Side-chain replacements in a minibinder against DNA-binding protein HU-beta

The surface that this 70-residue minibinder covers on HU-beta, a DNA-binding protein from Actinomycetes, runs from the N-terminal helices, across a hydrophobic face and an exposed strand, to an extended, arginine-rich arm. All structures and effects on binding described here come from a structure prediction model, and none has been measured in the laboratory.

Target sequence: MNRTELNNAIAAETGVDRDTVSAVLDALDAQLVAAAAAGGEVRWPGLLTLDVTERPSRTGRNPRTGEQMEIPAGKSVRLRPGTRLKSAAR

Starting binder sequence: GEEDEDTIELDIDAGKFIYEQYAKGGSPEDIEEAKQVAAEYAEEQIAAAANSSPLLREIAMDIFMNYVLQ

The predicted pose of the binder on its target:
């Protein structure tokens, strides 16, 4: 299910117009990104947990050339499924 | 499933660095390639979470690309 399909499904279930649903979901996305950028945590009970860890610099590969490149230290985002999402994946 | 198999980890700053290496020429072609390379990098990390749900994978990709693209 992509974002357009998700927007349509939510609008149908709630009776909220599709443009409003899209705007709310865009805002949710922006909040998740902001939390990641700030090193924060998001807890959505039953659905997901987002948290941030720091990774050290390391040697990696340029994905197009295969040449070795130095990847700088930075943030990694971890997304874990909540109980309700895990149950649905059966 | 153990937690690691259903958990997605995305190295978002590494992704942004990789994007910037390809995008620095500034042409539309460079930007498009940078987006594709960044997306491929994210997909490799998502694939490591073999038991992750399709919905979680879509959310992860969306967060990654929005962070990388600003």
């Amino acid at each position: 299910m992509n974002r357009t399909e998700l927007n349509n499904a939510i609008a149908a279930e709630t009776g909220v117009d599709r443009d409003t649903v899209s705007a709310v979901l865009d805002a949710l996305d922006a909040q998740l990104v902001a939390a990641a950028a700030a090193g924060g945590e998001v807890r959505w009970p039953g659905l997901l947990t987002l948290d941030v860890t720091e990774r050290p610099s390391r040697t990696g590969r340029n994905p197009r050339t295969g040449e070795q490149m130095e990847i700088p230290a930075g943030k990694s985002v971890r997304l874990r499924p909540g109980t309700r999402l895990k149950s649905a994946a059966r | 499933g153990e937690e690691d198999e259903d958990t997605i980890e995305l190295d978002i700053d590494a992704g942004k660095f990789i994007y910037e290496q390809y995008a620095k020429g500034g042409s539309p072609e460079d930007i498009e390639e940078a987006k594709q390379v960044a997306a491929e990098y994210a997909e490799e990390q998502i694939a490591a979470a073999a038991n992750s749900s399709p919905l979680l994978r879509e959310i992860a990709m969306d967060i990654f690309m929005n962070y990388v693209l600003q």

Binder residues 8 to 13 pair through their backbone with the target strand spanning K75 to L79. The binder's second and third helices meet the arm around target P63 and R64, while its fourth helix lies over target L32, V33, L79 and L85. Each mutant is made from, and compared with, the template, meaning the best design so far.

L10K/E40Q/L56A is predicted to impair binding severely. In the template, L10 pairs with target V77, E40 forms a salt bridge with target R64, and L56 rests against target L79, P81 and L85. The mutant cannot be placed reliably on the target. Lost hydrophobic bulk is a plausible cause, but no single replacement can be blamed.

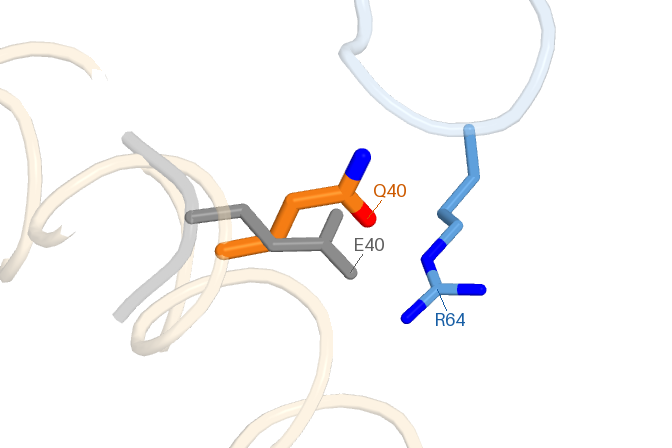
E40Q beside target R64, with the mutant laid onto the template's pose (old side chain gray, new one orange, target residues blue). Each close-up shows one of several predicted models, with close polar atoms joined by dashes; the text goes by what most predictions agree on, which may be fewer bonds.

V37A/I59V comes out far behind in the prediction. Binder V37 normally lies against target P63 and R64, and I59 grazes target L32, L48 and L79. Both replacements shorten a nonpolar side chain, which may loosen the interface or the binder's own core, and no dependable arrangement of the complex emerges.

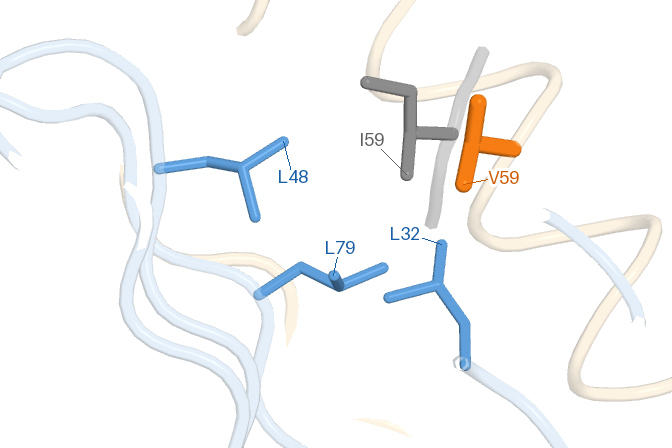
I59V with target L32, L48 and L79.

Q21H/E58G leaves predicted binding essentially unchanged. H21 comes just within reach of target E67, while G58 gives up a faint contact with target M1. Neither original side chain appears to contribute much to the interface, and the template is retained.

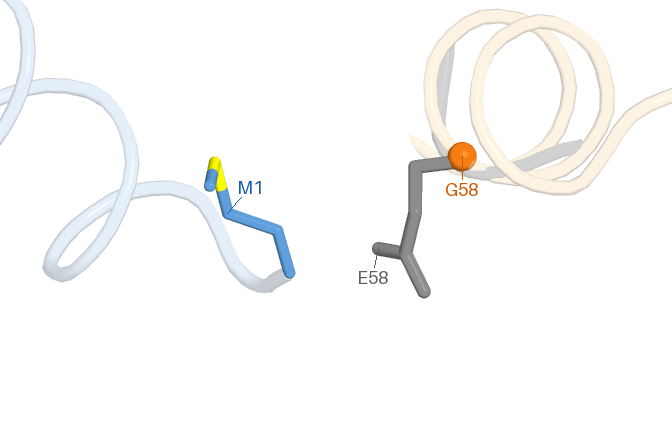
E58G with target M1.

L56M comes out level with the template in the prediction. Methionine keeps the leucine's contacts with target L79, P81 and L85 and adds R80, although binder D62 loses its salt bridge to target R3. The site seems to accept another large nonpolar residue, but the replacement is not adopted.

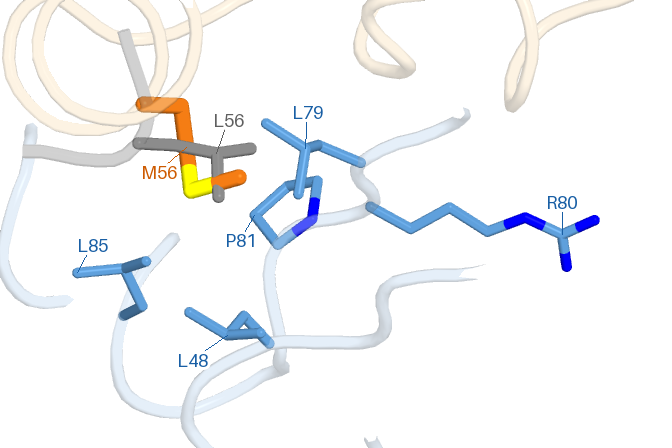
L56M among target L48, L79, R80, P81 and L85.

D6E makes no appreciable difference to predicted binding. The longer acid still touches target P81 but no longer pairs with target K86, suggesting that this salt bridge is dispensable. The template keeps D6.

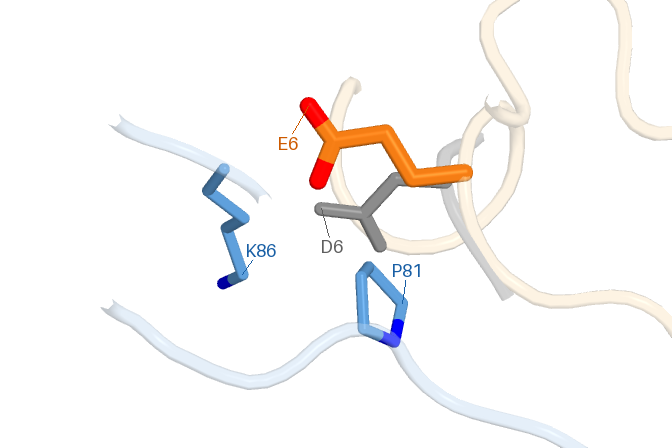
D6E with target P81 and K86.

D13E is predicted to diminish binding sharply. Aspartate engages target K75 through close contact, hydrogen bonds and a salt bridge. Glutamate retains only the backbone pairing with that residue and a contact with target G74, and binder L10 loses its hydrogen bond to target S76. Since the charge is the same, the extra methylene probably misplaces the carboxylate.

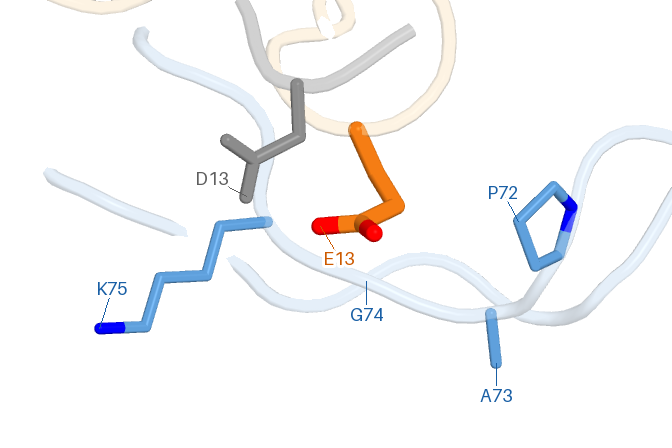
D13E beside target P72, A73, G74 and K75.

With T7D/I8W/Y41H, the design falls far behind in the prediction. In the template, T7 lies against target R78 and R80, I8 pairs with target L79, and Y41 hydrogen-bonds to target R58. A bulky tryptophan might disturb the strand pairing, but the mutant's position is too uncertain to reveal the cause.

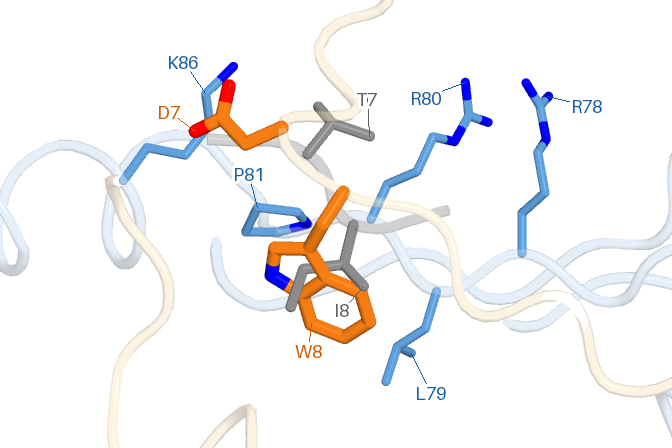
T7D/I8W with target R78, L79, R80, P81 and K86.

D6M/Y67L is predicted to impair binding. M6 stays on target P81 without the salt bridge to K86, and L67 trades target V33 for A36 while keeping A37. Binder D13 also loses its backbone pairing with target K75. Because D6E sheds the same salt bridge at no evident cost, suspicion leans toward the loss of tyrosine, though that is not isolated.

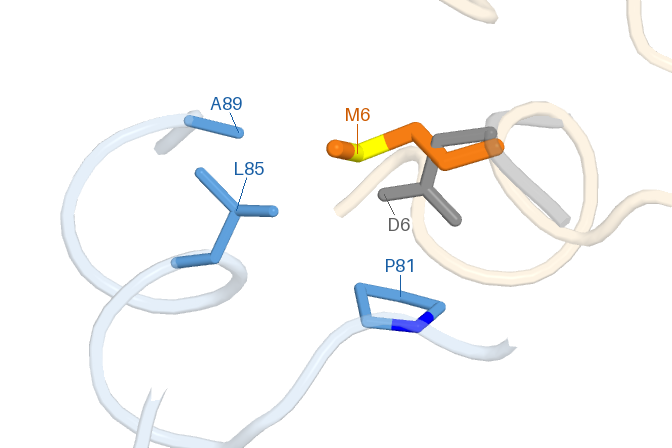
D6M with target P81, L85 and A89, with the old binder laid onto the new pose.

I8V/D11E/Y67N comes out behind in the prediction. V8 preserves the backbone bond to target L79, but E11 bridges only target R58, whereas aspartate also reaches R55. The small, polar N67 merely brushes target V33 and A37, which tyrosine covers. Either loss could contribute, and the starting design remains the template.

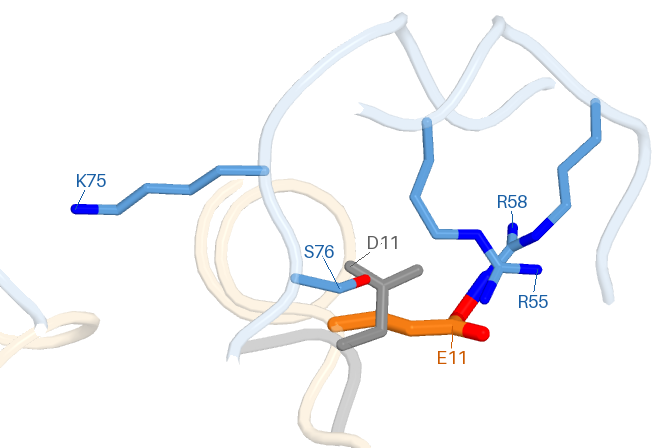
D11E with target R55, R58, K75 and S76.

E58M is predicted to improve binding. Glutamate scarcely reaches target M1, whereas methionine settles against target N2, R3 and L6. Binder L56 also gains target L48, while D6 releases target K86. Since the mutant carrying G58 shows no gain, the benefit probably comes from added nonpolar contact more than from removal of the charge. This mutant becomes the template.

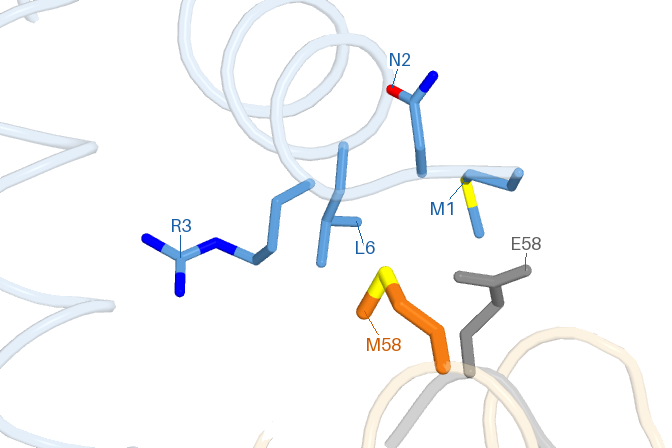
E58M with target M1, N2, R3 and L6.

For L10D/A60Y, binding is predicted to diminish greatly. L10 belongs to the paired strand, and A60 sits at the margin of target L79. Aspartate is a poor strand former and tyrosine needs much more room than alanine, so either could be disruptive, but the model offers no trustworthy complex to inspect.

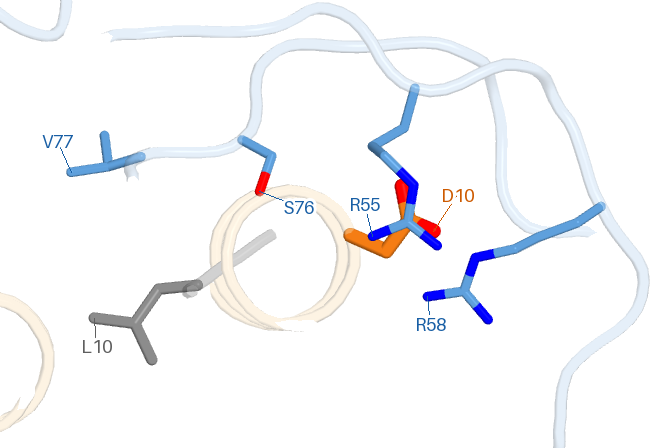
L10D with target R55, R58, S76 and V77, with the mutant laid onto the template's pose.

E9V/I12V/N66R comes out ahead in the prediction. Where the template's N66 hydrogen-bonds to target D29, arginine forms a salt bridge with it and lays its long side chain along target A30 and V33. V9 remains peripheral, and V12 keeps the isoleucine's contacts with target K75 and V77. Binder D13 loses its salt bridge to target K75, so that link appears optional. R66 offers the most visible explanation, although the gain belongs to the set, and all three replacements are carried forward.

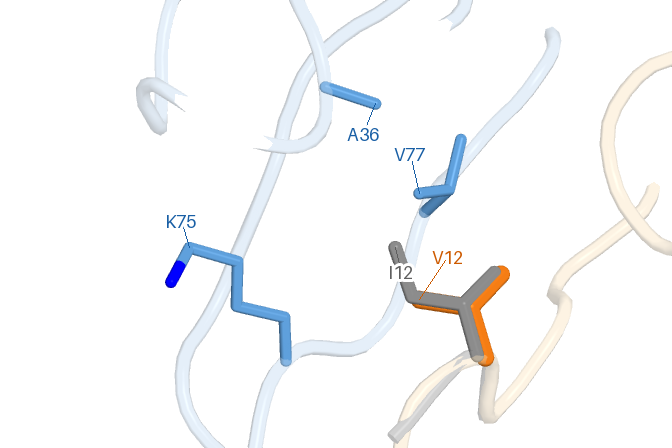
I12V with target A36, K75 and V77.

E40L/I63V is predicted to boost binding. L40 gives up the salt bridge to target R64, and V63 keeps target L32 and V33 but loses L79. Those local losses do not explain the result. New contacts of binder Y41 with target P63 and binder Y67 with target A36 may reflect a better overall fit. Both replacements enter the template.

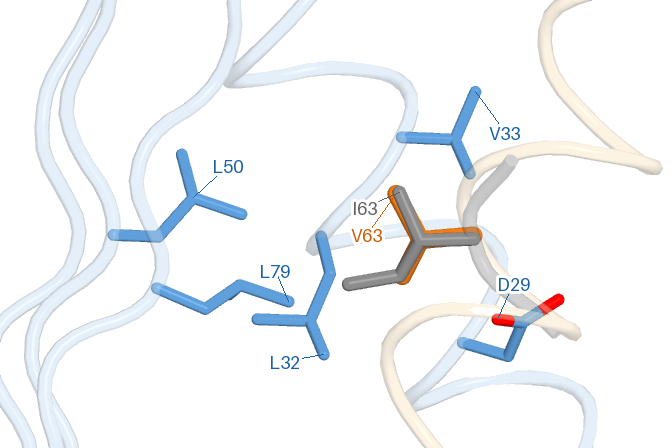
I63V among target D29, L32, V33, L50 and L79.

The prediction puts E2R/N51T/R66F behind the template. Binder positions 2 and 51 have little or no target contact before or after. F66 still lies on target A30 and V33 but cannot pair with the charge of D29, which supports, without proving, a role for the arginine's salt bridge.

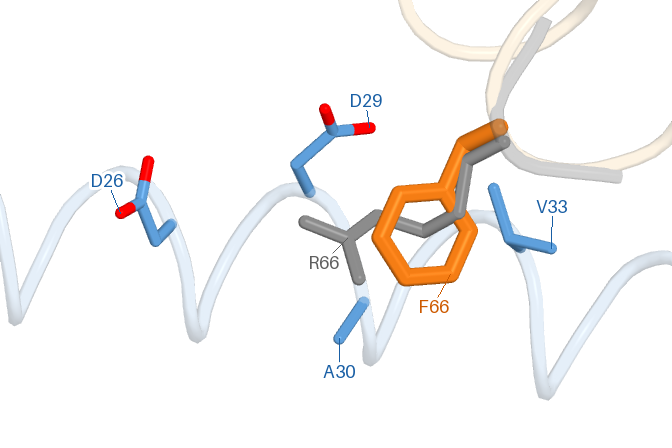
R66F with target D26, D29, A30 and V33.

I59V/Y67L is predicted to impair binding greatly. V59 gains contact with target L79, while L67 keeps target V33 and A37 but loses A36. Along the strand, binder L10 loses its bond to target S76 and V12 no longer nestles against target K75. Each replacement also occurs in an earlier mutant that falls behind, hinting that the larger residues help seat the fourth helix, but neither is tested alone.

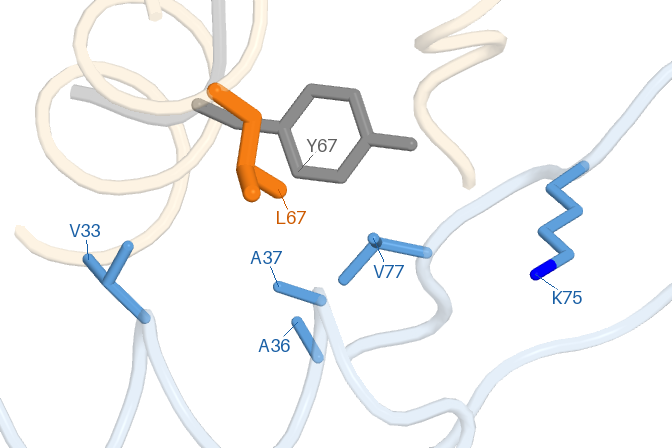
Y67L with target V33, A36, A37, K75 and V77.

E3D/L40I/L55K comes out far behind in the prediction. Shortening E3 removes the salt bridge it makes with target K86 in the template, and I40 stays as marginal as leucine. K55 largely withdraws from target L85, a nonpolar neighbor that probably suits a charged group poorly. Binder M58 and V63 also lose contact with target R3 and V33, respectively.

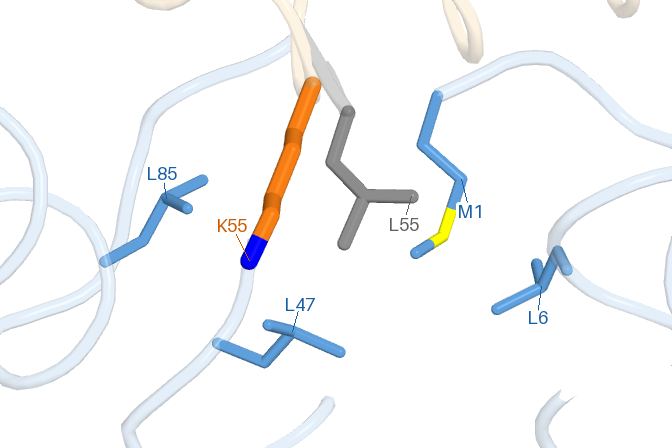
L55K with target M1, L6, L47 and L85.

F17Y/E33A/L56R is predicted to diminish binding severely. Y17 preserves the contacts with target M69 and P72, and binder position 33 still only skims target R64. R56 keeps target P81 and hydrogen-bonds to the backbone of L79, but loses the leucine's nonpolar contacts with target L79 and L85. Binder S53 and L55 also leave target L85. A charge in this hydrophobic patch is the likeliest cause, consistent with the tolerance of methionine there.

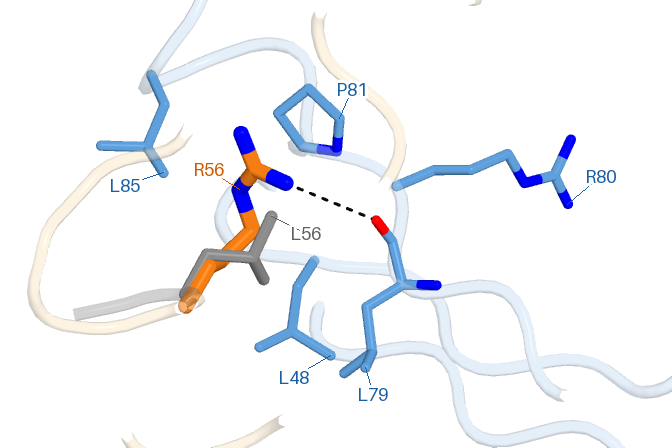
L56R among target L48, L79, R80, P81 and L85.

The best design overall carries E9V/I12V/E40L/E58M/I63V/N66R. It comes out far ahead of the start in the prediction, and its interface is modelled with confidence.

Final binder sequence: GEEDEDTIVLDVDAGKFIYEQYAKGGSPEDIEEAKQVAALYAEEQIAAAANSSPLLRMIAMDVFMRYVLQ

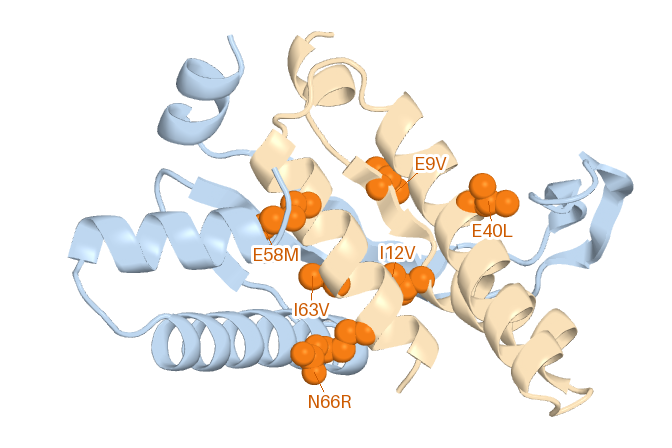
The final complex, with the target pale blue, the binder pale orange and the side chains that differ from the start as orange spheres.

The predictions favor a binder that pairs with the target strand from K75 to L79 and covers the surfaces on either side. Along the pairing segment they favor nonpolar residues at binder positions 8, 10 and 12, with short acids at 11, facing target R55 and R58, and at 13, facing target K75. Binder F17, I18, V37 and Y41 supply nonpolar or aromatic contact with the arm, where a salt bridge from position 40 is unnecessary. On the fourth helix, the preferred side chains are leucine at 55 and leucine or methionine at 56 for the patch around target L85, methionine at 58 for the target's N-terminus, valine at 63 for target L32 and V33, arginine at 66 for target D29, and tyrosine at 67 for target V33, A36 and A37.

The predictions disfavor lengthening binder D13 to glutamate. On the less certain evidence of combined replacements, they also disfavor charges at positions 10, 55 and 56, smaller residues at 37, 56, 59 and 67, bulky aromatics at 8 and 60, and loss of the positive charge at 66.